Engineer: What surface does the binder cover on this target, a four helix bundle protein from unclassified Candidatus Melainabacteria?

The target sequence is MKQNLINKIYYELDMIRLLSKMSCFVIQNEAENIKQDDFQLIFEDIEKRCWQISEFVENIESHKT

The starting 81-residue minibinder is SEDAKLAVEIFKSLAKSSNNGEFVYWLGAALINIIEEDSDDPEELVEIVRKLMREAIKKNIKKTKDPEDKEAFKKLLKELD

Backbone model:
Amino acid sequence: MKQNLINKIYYELDMIRLLSKMSCFVIQNEAENIKQDDFQLIFEDIEKRCWQISEFVENIESHKT
Amino acid sequence: SEDAKLAVEIFKSLAKSSNNGEFVYWLGAALINIIEEDSDDPEELVEIVRKLMREAIKKNIKKTKDPEDKEAFKKLLKELD
Repeated sequence: MKQNLINKIYYELDMIRLLSKMSCFVIQNEAENIKQDDFQLIFEDIEKRCWQISEFVENIESHKT
Repeated sequence: SEDAKLAVEIFKSLAKSSNNGEFVYWLGAALINIIEEDSDDPEELVEIVRKLMREAIKKNIKKTKDPEDKEAFKKLLKELD
């Protein structure tokens, strides 16, 4: 169902927005022992969600047949 | 509040993946900020998050052998009091 895929896209967009908001808070508090590898976890999660959104869009367009 | 519930799910996932209690602590602090901005009744979700933050810090204190890292984690645990 196309509405289900659209809802999944909005879910992933919300997750990306929240990850970004949380990251900004962490940076602003000048946390002492936070390393590049810790932020890499966040950026990897964001990348996966972007890829997932692309897949959902492709599925919407290809299922029109 | 949808944002609060979604952010808790992100936090739980990242807390499992991270081996750095300081990172988990500050992620939790960010999440509490989001929960308090987004929810009319934040208390239950905030309690869940603080508990997980404390657990992550305590676990890393136990695993960490470097005295400087240990001290940094103890400072963070004290801030949850």

Analyst: It covers a hydrophobic helical patch that includes the target's M15, L18, M22, F25 and L41, bordered by charged R17, K21 and D38 and a loop carrying N33 and I34. The binder lays its first two helices across it. All structures and outcomes here are computed, with no experimental check.

Engineer: The binder's E37, in helix 2, forms a salt bridge with target K21. Would E37H bind more weakly than the start, or more strongly?

Analyst: Probably neither; the predictions are roughly equal. Histidine makes no lasting target contact, which suggests the salt bridge contributes little. The start remains the best design so far.

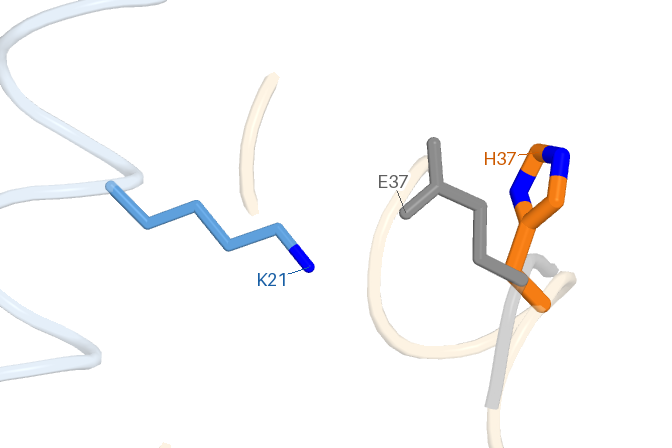
E37H is shown near target K21, with the old side chain gray, the new one orange and the target's residues blue. Here and below, any dashes link polar atoms that lie close in one sampled model; the text follows the consensus of the predictions, so the two can differ.

Engineer: In helix 2, W26 lies against target F25, V26, N29, A31 and I34, and L27 against target M22. With W26Y and L27W, would you expect a stronger or weaker binder?

Analyst: Weaker, by prediction, so the pair is dropped. No reliable bound arrangement emerges. Tryptophan may be too bulky beside target M22, but this design alone cannot separate the substitutions.

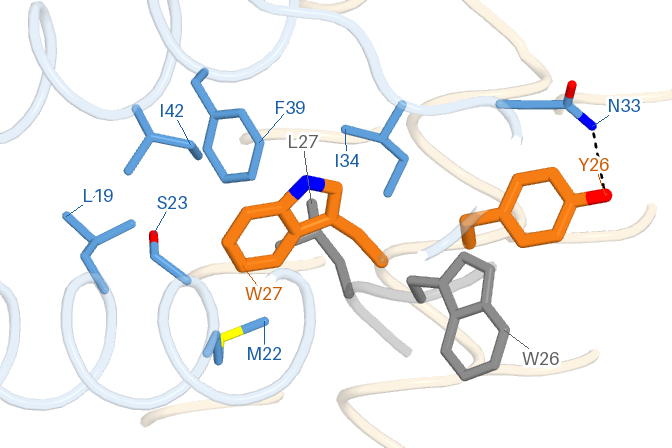
L27W and W26Y are shown with target residues including M22, I34, F39 and I42.

Engineer: The binder's A30, also in helix 2, sits against target M22 and F25. Is A30I worth pursuing for binding?

Analyst: No, it is predicted to bind worse, and its placement on the target is uncertain. Alanine probably lets the helices approach closely, leaving no room for a branched side chain. A30 stays.

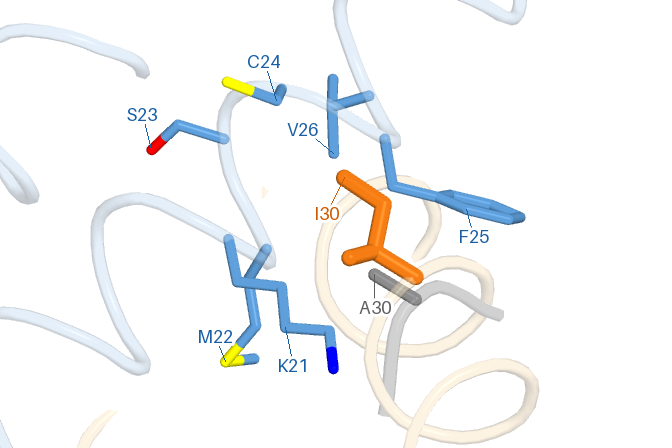
A30I is laid onto the earlier design's pose, near target M22, F25 and their neighbours.

Engineer: L6, in binder helix 1, touches target Y11, M15 and L18. Pair L6A with A30L, at that alanine facing target M22 and F25. Is the effect on affinity positive, negative or null?

Analyst: Negative in the prediction, with no dependable pose to inspect. L6A may remove useful hydrophobic packing, while leucine at 30 may crowd the interface, as suspected for isoleucine. Either could be responsible, and neither is kept.

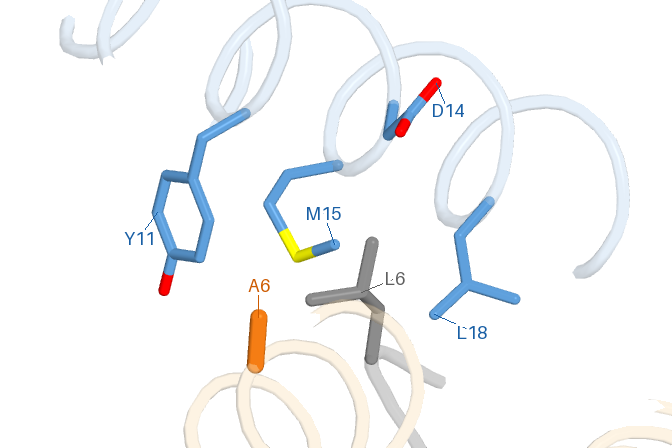
L6A is shown with target Y11, D14, M15 and L18.

Engineer: Take W26Y alone, replacing the ring that reaches from target F25 and V26 to the loop. Weaker than the best design so far, or stronger?

Analyst: Probably neither; predicted binding is similar, and W26 stays. Tyrosine keeps target N29, A31 and I34 but loses F25 and V26. Binder A29 also leaves target F25, and binder I34 leaves target L18. Since this is tolerated, L27W is the likelier cause of the earlier pair's decline.

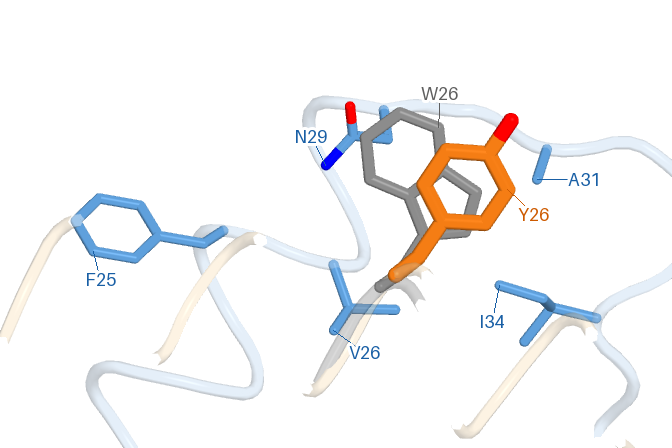
W26Y is shown with target F25, V26, N29, A31 and I34.

Engineer: E22, early in binder helix 2, touches target A31 and N33 and hydrogen bonds to the latter. Would you call E22D a stronger or weaker binder?

Analyst: Stronger, as modelled, and it becomes the best design so far. Aspartate keeps the negative charge on a shorter side chain and still rests against target N33. It gains no contact, so the contacts do not explain the improvement.

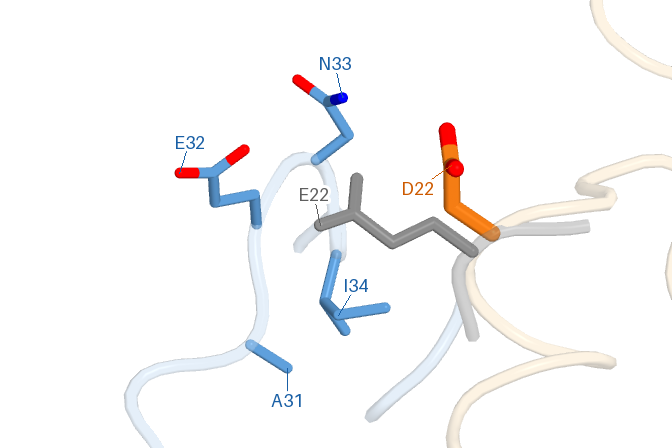
E22D is shown with target A31, E32, N33 and I34.

Engineer: In that design, binder I34 in helix 2 leans on target K21, and E37 pairs with the same lysine. Is I34Y with E37R worth pursuing?

Analyst: No, predicted binding is far worse, and the binder has no clear placement. Tyrosine may fit poorly in the isoleucine's space, and arginine brings positive charge toward a lysine. Their shares are unknown, and both are dropped.

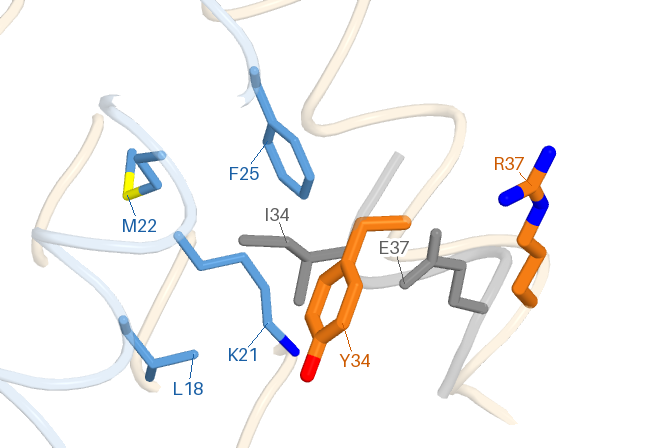
I34Y and E37R are shown with target L18, K21, M22 and F25.

Engineer: F23, in binder helix 2, nestles among target I34, D38 and I42. Is the effect of F23Y on affinity positive, negative or null?

Analyst: Strongly negative in the prediction, leaving no trustworthy pose. Tyrosine adds only a hydroxyl, so I infer a snug, mostly hydrophobic site that accommodates polar groups badly. F23 stays.

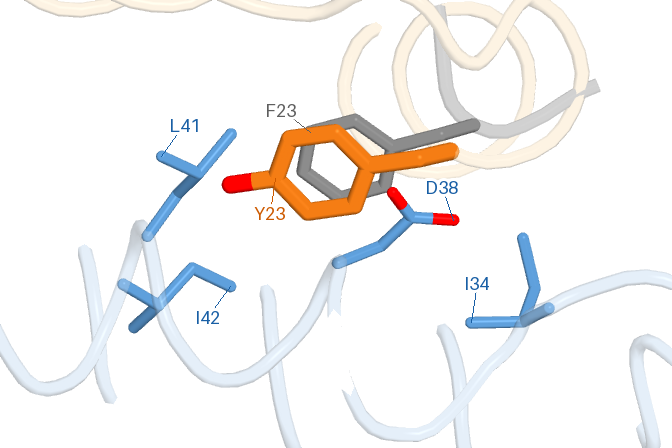
F23Y is shown with target I34, D38, L41 and I42.

Engineer: Back to binder I34, against target K21. Would I34V bind more weakly or more strongly?

Analyst: More weakly, the prediction says, with the bound arrangement unresolved. Valine keeps the branching but has one carbon fewer, so it may fall short of the lysine's hydrocarbon stem. Isoleucine's particular shape seems to matter, and it stays.

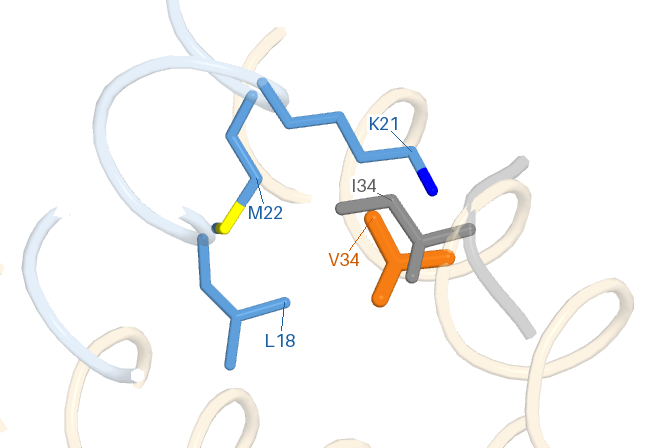
I34V is shown with target L18, K21 and M22.

Engineer: Binder S17, at the end of helix 1, touches target L41, and A29 in helix 2 touches target F25. Would S17K with A29N give a stronger or weaker binder?

Analyst: Stronger, by prediction, and both carry forward. Binder K17 still meets target L41, while binder N29 only grazes target F25. Lysine's long stem may cover the leucine better than serine does, but neither substitution can be credited alone.

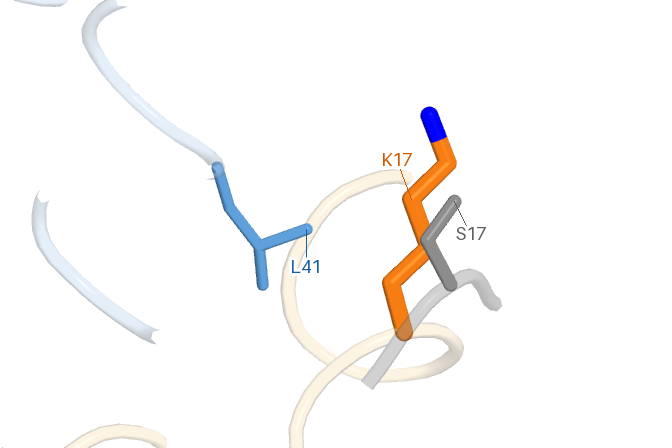
S17K is shown with target L41.

Engineer: Binder D22 now touches and hydrogen bonds to target N33, and binder N29 has that glancing contact with target F25. Is D22W with N29Q worth pursuing?

Analyst: Yes, it is predicted to bind better and becomes the best design so far. W22 rests on target N33 without the hydrogen bond, and Q29 makes fuller contact with target F25. The broad ring, glutamine's extra reach or both may help. Position 22 evidently need not be acidic.

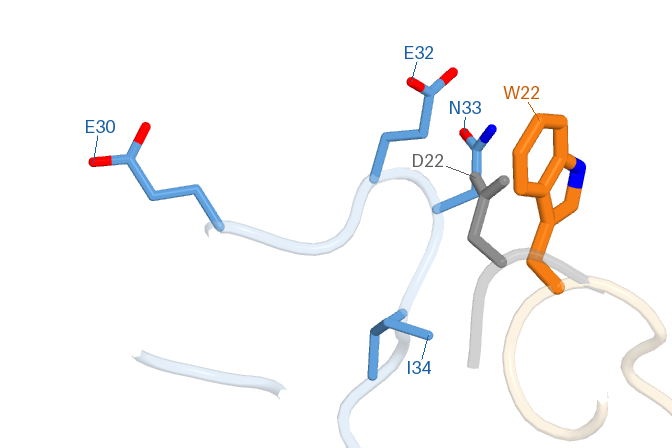
D22W is shown with target E30, E32, N33 and I34.

Engineer: With binder Q29 on target F25, and binder I34 on target K21 and M22, is the effect of Q29L plus I34W positive, negative or null?

Analyst: Negative for predicted affinity, by a large margin, so neither is kept. L29 has no stable target contact, and W34 touches target K21 and F25 but leaves M22. Binder W26 loses target F25 and N29, though it gains a hydrogen bond to the backbone of target E32. The large ring at 34 may disturb the packing around F25, but Q29L could contribute too.

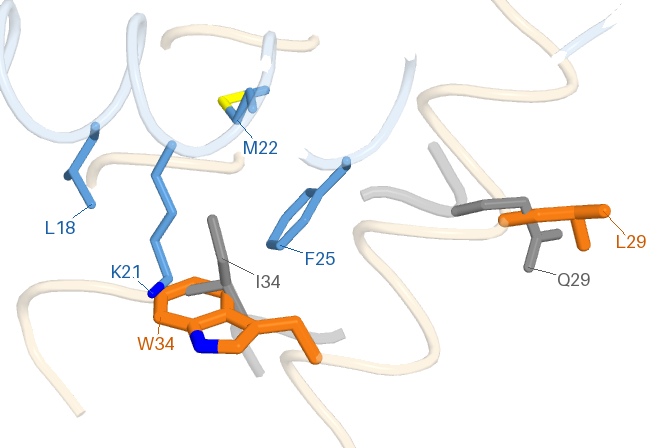
I34W and Q29L are shown with target L18, K21, M22 and F25.

Engineer: A72, in binder helix 4, has no consistent contact with the target. Would A72R bind more weakly or more strongly?

Analyst: More weakly, going by the prediction, so alanine stays. The arginine only brushes target N33, which does little to explain the decline.

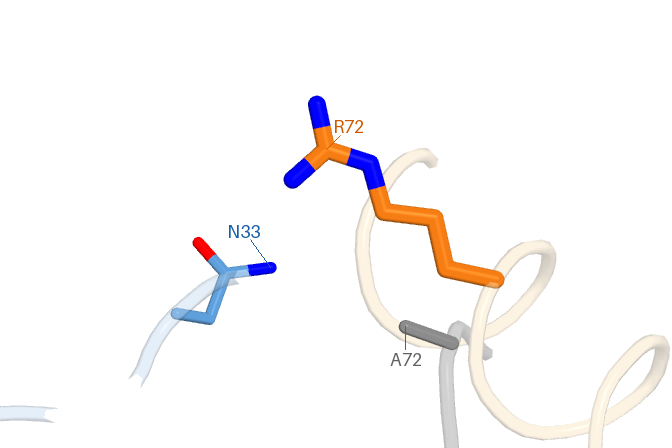
A72R is shown with target N33.

Engineer: L31, in binder helix 2, just reaches target M22. With L31A, would you expect a stronger or weaker binder?

Analyst: Stronger, as computed, making this the best design so far. The alanine also only skims target M22, but contacts shift elsewhere. Binder E9 meets target M15, S18 hydrogen bonds to target D38, and W26 trades target A31 for E30. Removing bulk may let the binder's helices settle better against the target.

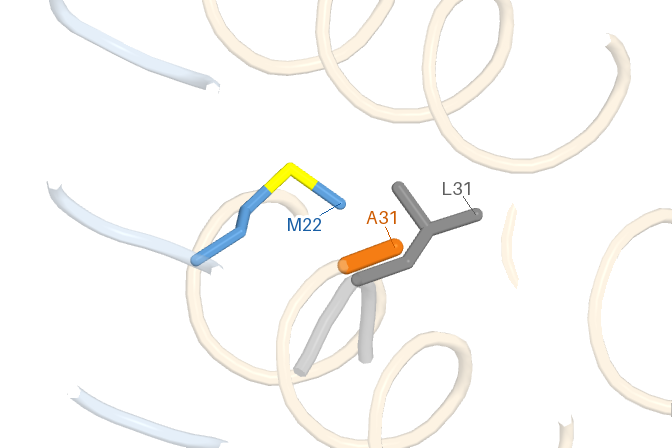
L31A is shown with target M22.

Engineer: E9, in binder helix 1, now hydrogen bonds to target Y11 and touches M15. Binder F23 still sits among target I34, D38 and I42. Is E9G with F23E worth pursuing?

Analyst: No, it is expected to bind far worse, and both are dropped. Glycine loses the contacts at position 9. E23 touches target L41 and D38, putting two negative charges close together. The hydrogen bonds from binder S18 to target D38 and from binder N20 to the backbone of target N33 disappear. Together with F23Y, this suggests position 23 should be nonpolar, though glycine may also loosen helix 1.

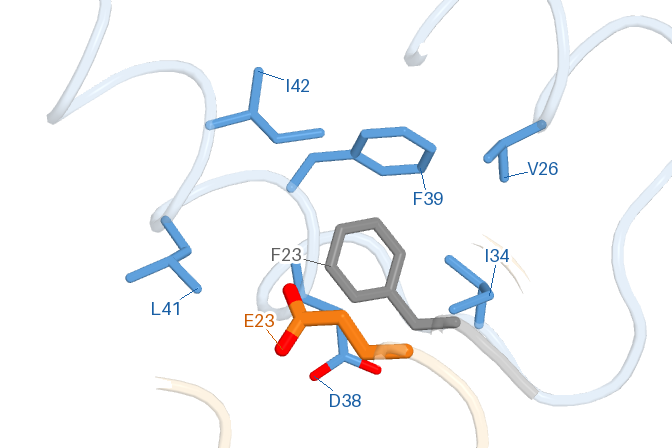
F23E is shown with target residues including I34, D38, L41 and I42.

Engineer: In binder helix 1, D3 forms a salt bridge with target R17 and touches L18, while I10 lies among target M15, L18, L19 and M22. Is the effect of D3E plus I10Y positive, negative or null?

Analyst: Strongly negative for modelled affinity, so neither carries forward. E3 keeps its partners and adds a salt bridge to target K21. Y10 leaves target L18 and M22, reaching R49 and hydrogen bonding to D45. Binder L6 loses target L18, and E9 loses target Y11 and M15. The new polar contacts probably cannot repay the lost hydrophobic packing, although the two substitutions are not separated.

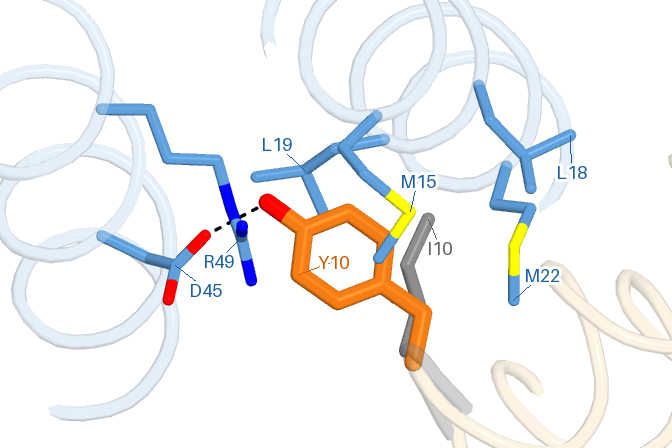
I10Y is shown with target M15, L18, L19, M22, D45 and R49.

Engineer: Binder W26 now covers target F25, V26, N29 and E30. Would W26H bind more weakly or more strongly?

Analyst: Probably neither; predicted binding is comparable, and W26 stays. Histidine keeps target V26, N29 and E30 and loses F25. As with tyrosine, a smaller aromatic ring seems to cover enough of this surface.

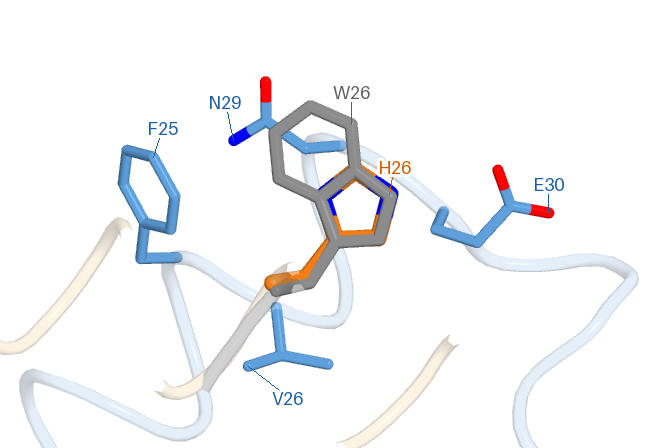
W26H is shown with target F25, V26, N29 and E30.

Engineer: Which design ranks highest overall?

Analyst: The one carrying S17K, E22W, A29Q and L31A relative to the start. It is predicted to bind far better than the start, and its interface is modelled with confidence.

Its sequence is SEDAKLAVEIFKSLAKKSNNGWFVYWLGQAAINIIEEDSDDPEELVEIVRKLMREAIKKNIKKTKDPEDKEAFKKLLKELD

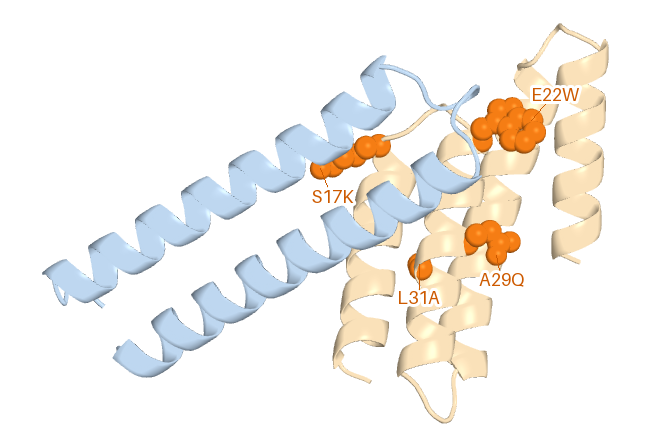
The whole final complex is shown with the target pale blue, the binder pale orange and the side chains that differ from the start as orange spheres.

Engineer: What does this target want from a binder?

Analyst: The predictions favor closely fitted nonpolar side chains: phenylalanine at binder position 23 against target I34 and I42, alanine at 30 against target M22 and F25, and isoleucine at 34 against target K21 and M22. They also favor keeping the aliphatic L6, I10 and L27 of the binder over the target's methionines and leucines, though that evidence comes from paired substitutions.

Around that core, they favor a small alanine at binder position 31, with K17 on target L41, W22 on target N33 and Q29 on target F25, those three supported only as members of pairs. The binder's polar loop residues S18 and N20 supply hydrogen bonds to target D38. Position 26 accepts several aromatic rings, and the salt bridge at 37 appears dispensable.

They argue against polar groups at binder position 23, more bulk at 30 and probably at 10 and 27, a smaller or probably a larger side chain at 34, and arginine at 72.